The surface covered by this minibinder took in a helix, the edge and face of a sheet, and nearby loops of a regulator of ribonuclease activity B domain-containing protein from Flavobacteriaceae. All structures and binding effects here were computed, not measured, and may be mistaken.

Target sequence: MNSNLENIENIFKQMSKDNWDINNELKWEFTFFDKRKSKLKKIASHLKKEYKFNTKEIEKSELGDWKLEVFKKEILNPNELHQINLKLNHLANSIGIELFDGWSVEKINDF

Starting binder: MRERYYQANSSPERLLERLRESGFYFPFPSTGDLESNEIYIILTGEEPVYVLVTYTSDGFFVAYVSDDLEKLLRRR

The binder's first strand paired with the target's strand at Trp103 and Val105, while its first helix lay across the sheet toward the target's Glu62. Each candidate was built on the running best, initially the starting binder. Edited residues always belong to the binder.

Given leucine in place of Glu3, valine in place of Glu21 and isoleucine in place of Phe60, the complex was predicted to be far less stable. Both glutamates had formed salt bridges, with the target's Lys107 and Lys67 respectively, and Phe60 had rested against its Asn2 and Ser3. Hydrophobic replacements cannot pair with lysines, but no reliable pose emerged to single out a cause.

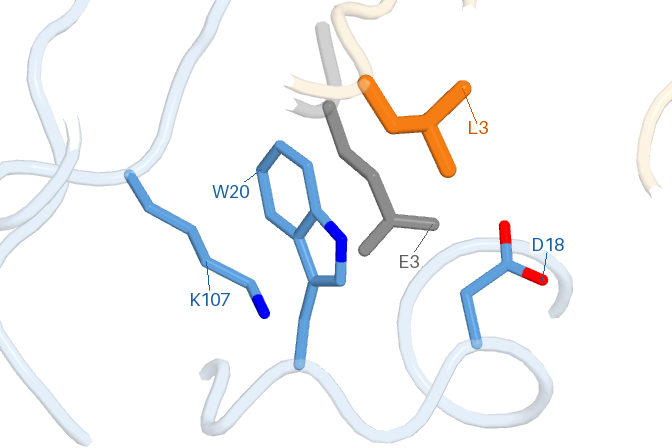
Leucine in place of Glu3 near the target's Asp18, Trp20 and Lys107, with the old side chain gray, the new one orange and target residues blue. Here and below, any dashes link polar atoms that lie close in one sampled model; the text counts only contacts that most of the models share.

For phenylalanine in place of Ser10 with asparagine in place of Glu17, the prediction in a word was worse. Ser10 had hydrogen-bonded to the target's Asp101, which phenylalanine only grazed, and Asn17 lacked the old salt bridge to the target's Lys67. The binder's Arg18 also lost its hydrogen bonds to the target backbone, suggesting a disturbed polar network.

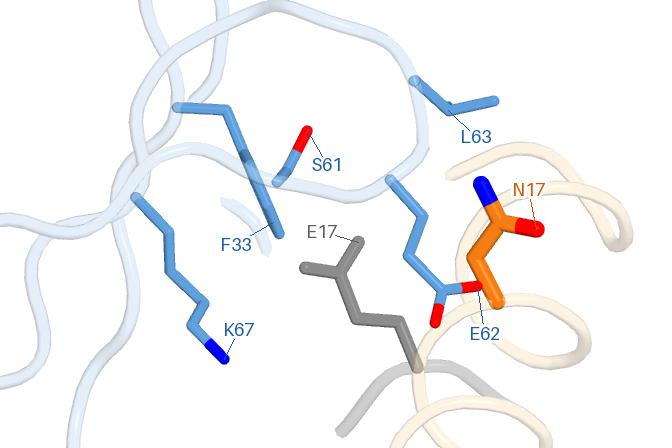
Asparagine in place of Glu17, with the target's Ser61, Glu62, Leu63 and Lys67.

Tryptophan in place of Tyr6 and phenylalanine in place of Arg18: modelled binding deteriorated. Tryptophan kept tyrosine's contact with the target's Ser104. Arginine, however, had bridged to the target's Asp101 and hydrogen-bonded to the backbone there and at Trp103, whereas phenylalanine found no lasting partner. That made position 18 the likelier cause.

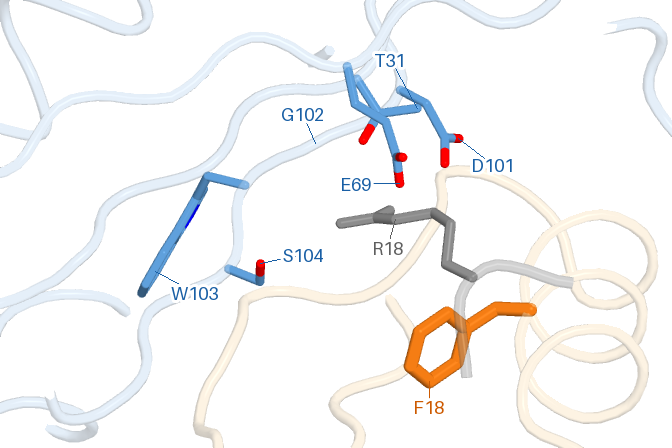
Phenylalanine in place of Arg18, with the target's Thr31, Asp101 and Trp103.

The next candidate carried aspartate in place of Glu3, isoleucine in place of Arg14 and tyrosine in place of Phe60, and predicted affinity worsened sharply. Isoleucine could not reproduce Arg14's salt bridge to the target's Asp65, and the shorter aspartate may have fallen short of its Lys107. Without a trustworthy pose, these remained guesses.

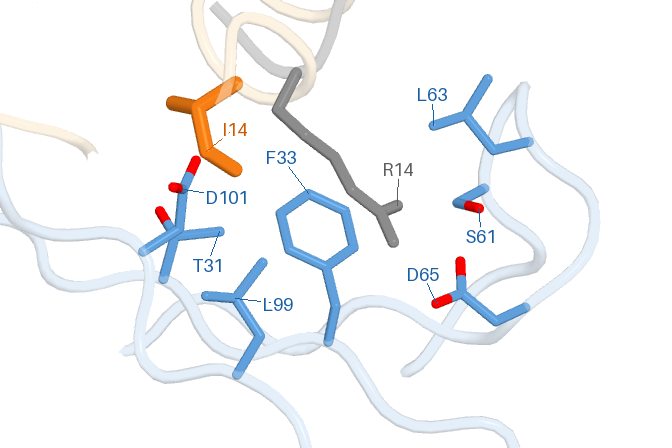
Isoleucine in place of Arg14, laid onto the earlier design's pose, with the target's Phe33, Leu63 and Asp65.

With serine in place of Asn9, glutamate in place of Asp58 and arginine in place of Lys71, the candidate was reckoned a far weaker binder. Glu58 kept the hydrogen bond to the target's Asn4, and Arg71 settled against its Asp18. Serine still bonded to the target's Asp101 but lost asparagine's hold on Asn2 and the Phe100 backbone, perhaps for lack of reach.

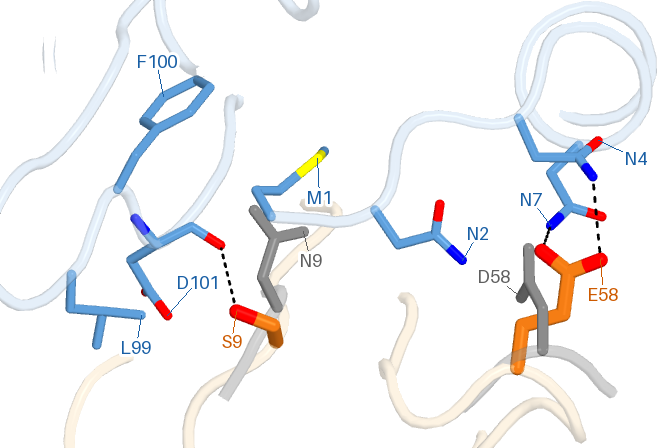
Serine in place of Asn9 and glutamate in place of Asp58, with the target's Asn2, Asn4, Phe100 and Asp101.

The computed outcome for tryptophan in place of Glu3, phenylalanine in place of Arg20 and leucine in place of Val62 was a heavy loss. The edits removed the charges that had paired with the target's Lys107 and Glu62, and enlarged a side chain lying against its Ile11. The complex could not be modelled with confidence, so their effects stayed tangled.

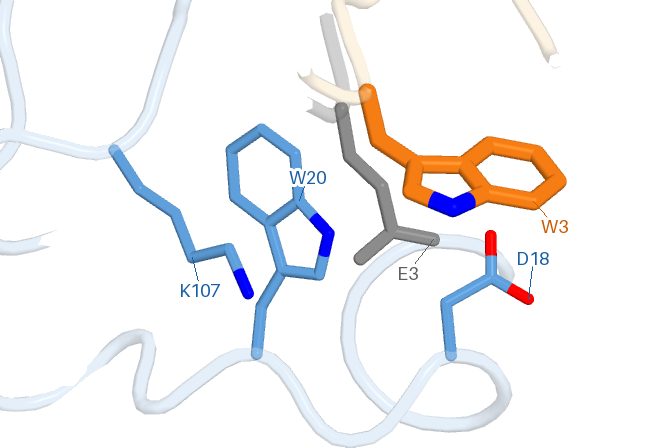
Tryptophan in place of Glu3, with the target's Asp18, Trp20 and Lys107.

Once the binder acquired isoleucine in place of Tyr5, the complex was expected to be more stable. This first-strand residue gave up a hydrogen bond to the target's Asp18 and contact with Gln14, but still nestled among Ile11, Met15, Trp20 and Val105. A compact, branched side chain favors strands and probably suited this greasy pocket. Nearby, the binder's Glu3 gained a backbone hydrogen bond with the target's Lys107. This became the running best.

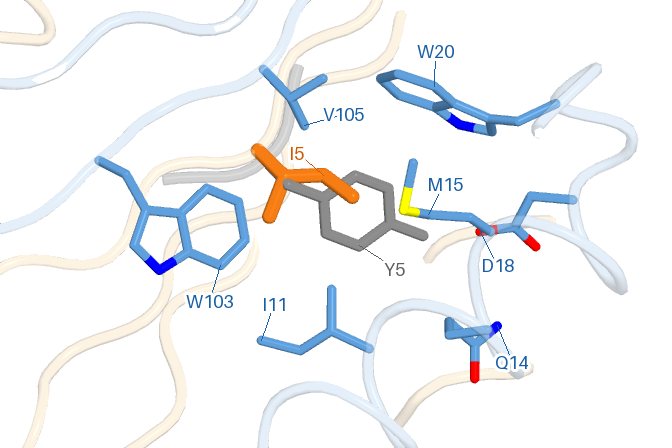
Isoleucine in place of Tyr5, with the target's Ile11, Met15, Asp18, Trp20 and Val105.

Phenylalanine in place of Lys71 could be summed up as worse in the prediction. In the running best, this second-helix lysine hydrogen-bonded to the backbone of the target's Asp18. The ring touched Asp18 without that bond, and the binder's Arg74 lost its salt bridge there, suggesting a site better served by polar contacts.

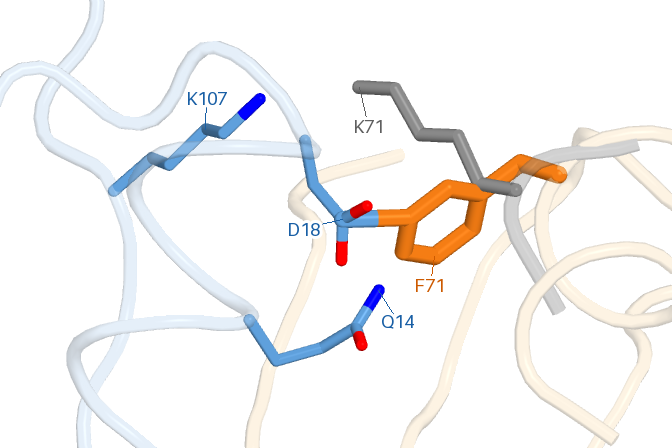
Phenylalanine in place of Lys71, with the target's Gln14, Asp18 and Lys107.

Alanine in place of Glu17 and phenylalanine in place of Tyr64: predicted binding improved, and both were carried forward. Alanine surrendered the salt bridge to the target's Lys67 but still touched Glu62, no longer setting one negative charge beside another. Phe64 only skimmed the target's Ile11 and Gln14, while the binder's Arg14, Arg18 and Arg20 gained packing. The helix may have seated better, though neither edit was isolated.

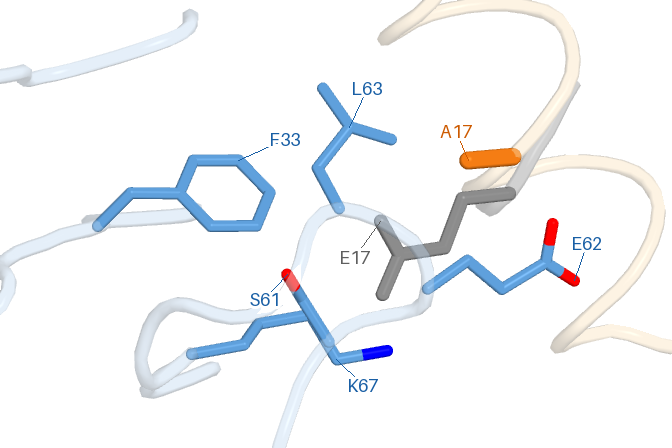
Alanine in place of Glu17, with the target's Ser61, Glu62, Leu63 and Lys67.

Next came alanine in place of Arg2, glutamate in place of Gln7 and tryptophan in place of Lys71, and computed affinity fell steeply. Alanine forfeited a salt bridge to the target's Glu106, and tryptophan lost the hydrogen bond to its Asp18. Glutamate retained glutamine's bonds to the target's Asn7 and Trp103, so the visible damage lay mostly at the other positions.

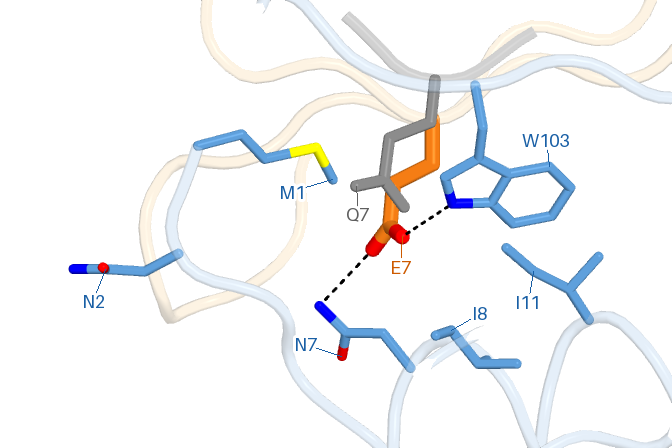
Glutamate in place of Gln7, with the target's Met1, Asn7, Ile11 and Trp103.

By the model's reckoning, tryptophan in place of Arg14 made a much weaker binder. Arginine had laid its long side chain against the target's Phe33, Leu63 and Leu99 while pairing with Asp65. Tryptophan kept much of the packing but could not form the salt bridge. Like the earlier isoleucine, it lacked the charged tip this site apparently needed.

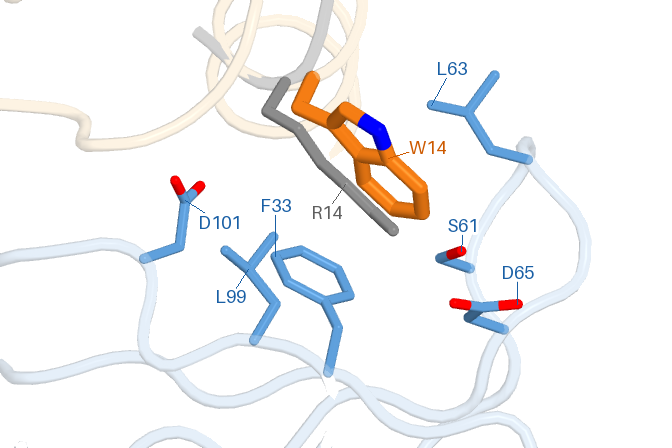
Tryptophan in place of Arg14, with the target's Phe33, Leu63, Asp65 and Leu99.

The predicted result of lysine in place of Glu21 was a large loss against the running best. Glutamate had paired with the target's Lys67 and hydrogen-bonded to the backbone of its Glu62. Lysine traded these for a salt bridge to the target's Glu59. Despite the acidic neighbors, the original bonds seemed to matter more, and the earlier valine could not have supplied them either.

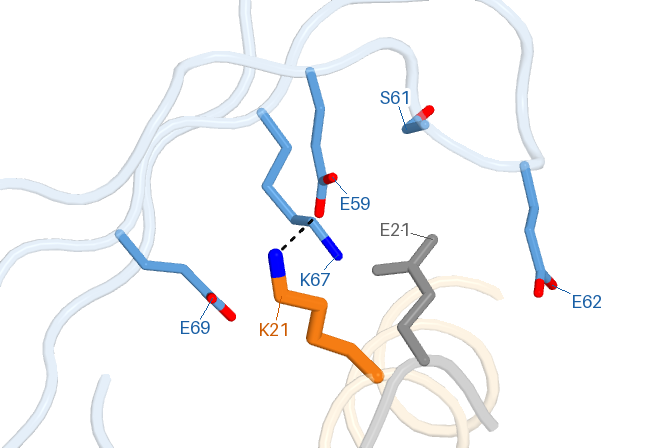
Lysine in place of Glu21, with the target's Glu59, Glu62 and Lys67.

With glutamine in place of Arg18, the modelled complex became much less stable. Arginine's salt bridge to the target's Asp101, its bonds to the target backbone and its contact with Thr31 all vanished, leaving glutamine brushing Phe33 and Lys67. Polarity alone appeared insufficient: glutamine, like phenylalanine before it, lacked arginine's reach and charge.

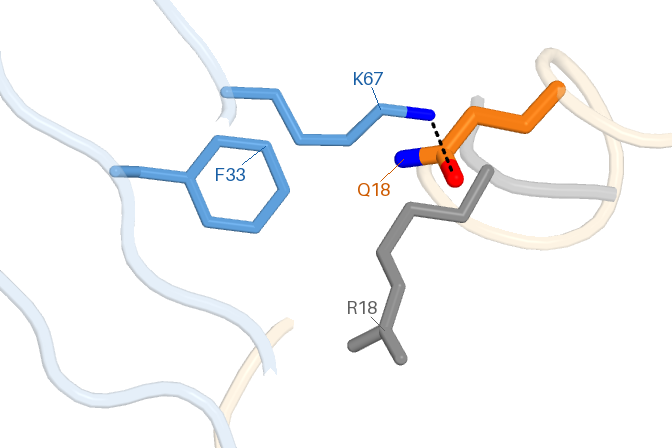
Glutamine in place of Arg18, with the old binder laid onto the new pose and the target's Phe33 and Lys67.

The one-word forecast for arginine in place of Ala17 was worse. Where alanine had simply touched the target's Glu62, arginine added a salt bridge to it and contact with Leu63, so the contacts did not explain the result. Since alanine had also fared best among the variants here, the position may favor a small helix-former.

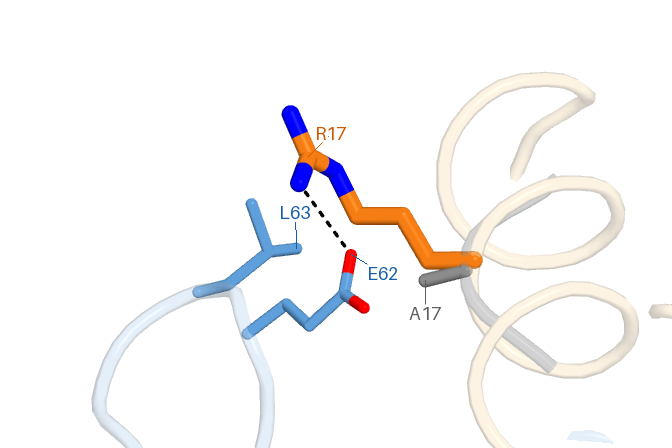
Arginine in place of Ala17, with the target's Glu62 and Leu63.

Histidine in place of Gln7 and serine in place of Phe60: computed binding deteriorated greatly. Histidine preserved the strand pairing with the target's Trp103 but lost the side-chain hydrogen bonds to Asn7 and Trp103. Little serine abandoned the ring's contacts with the target's Met1, Asn2 and Ser3. Either loss could have contributed.

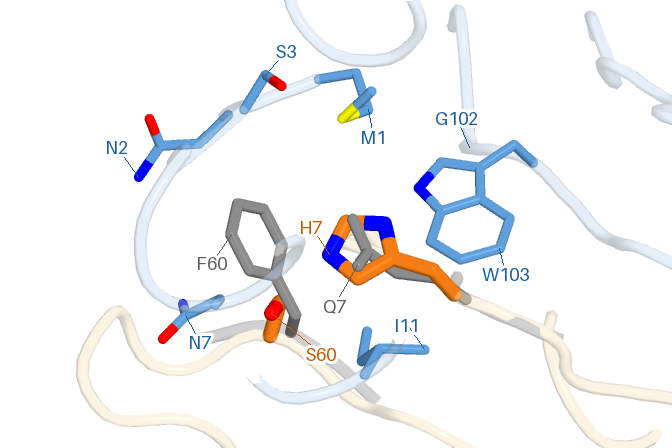
Histidine in place of Gln7 and serine in place of Phe60, with the target's Met1, Asn2, Ser3, Asn7 and Trp103.

Another candidate had serine in place of Met1, phenylalanine in place of Tyr6 and lysine in place of Arg75, and predicted affinity improved. Ser1 stayed peripheral, and Phe6 still lay against the target's Ser104. Lys75 kept arginine's contact with the target's Gln14 and added a salt bridge to Asp18, while the binder's Arg4 gained bonds to the target's Glu29 and Ser104. These may have helped, but no edit could be credited alone. All three entered the running best.

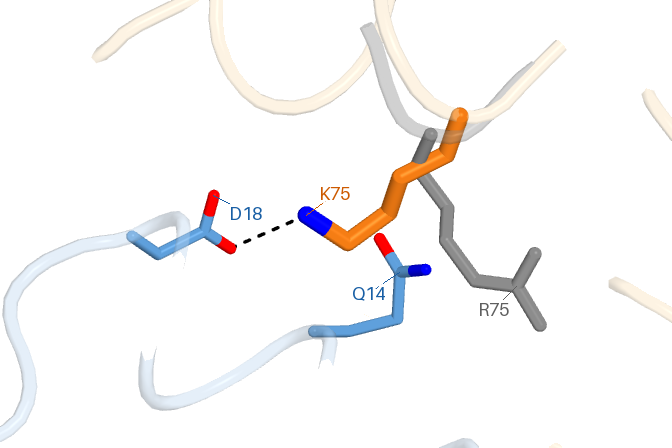
Lysine in place of Arg75, with the target's Gln14 and Asp18.

Tyrosine in place of Gln7 with serine in place of Ala8 gave what the model judged a weaker binder. Tyrosine reached the target's Ile11 but lost the side-chain hydrogen bond to Trp103. Serine gained a bond to the target's Asp101, yet the binder's Asn9 lost its bonds to the target's Asn2 and Phe100. The added bulk may have unsettled that loop.

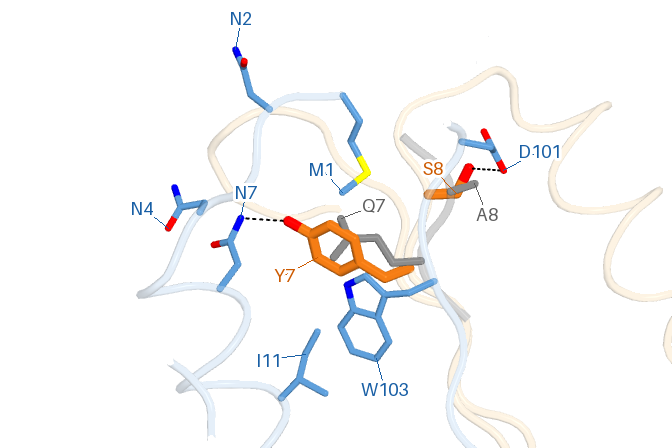
Tyrosine in place of Gln7 and serine in place of Ala8, with the target's Asn2, Asn7, Ile11, Asp101 and Trp103.

The best design overall carried Ser1, Ile5, Phe6, Ala17, Phe64 and Lys75. It had a confidently modelled interface and was predicted to bind far better than the starting binder.

Final sequence: SRERIFQANSSPERLLARLRESGFYFPFPSTGDLESNEIYIILTGEEPVYVLVTYTSDGFFVAFVSDDLEKLLRKR

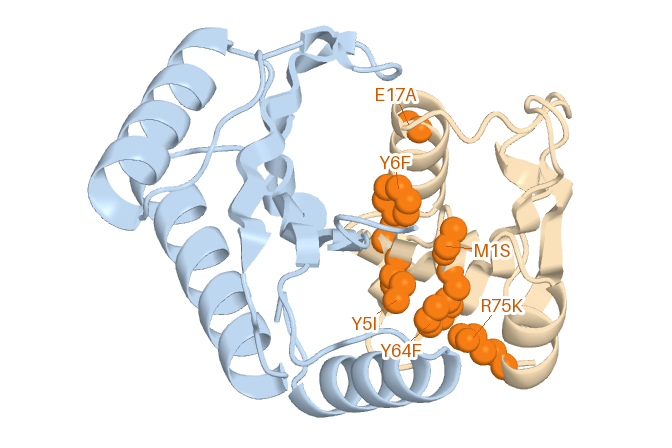
The whole final complex, with the target pale blue, the binder pale orange and side chains that differ from the start as orange spheres.

For this target, the predictions favored a binder strand paired with the target's Trp103 and Val105, with a compact hydrophobic residue at binder position 5 beside the target's Ile11, Met15 and Trp20. On the first helix, they favored arginines at 14 and 18 for the target's Asp65 and Asp101, glutamate at 21 for its Lys67 and, more tentatively, alanine at 17. Lysines at 71 and 75 suited the target's Asp18. Evidence from combined edits also leaned toward keeping the binder's acidic Glu3, polar Gln7, Asn9 and Ser10, and aromatic Phe60. The predictions argued against swapping charged anchors for rings, shortening Arg18, reversing the charge at 21, or assuming that an extra salt bridge must help.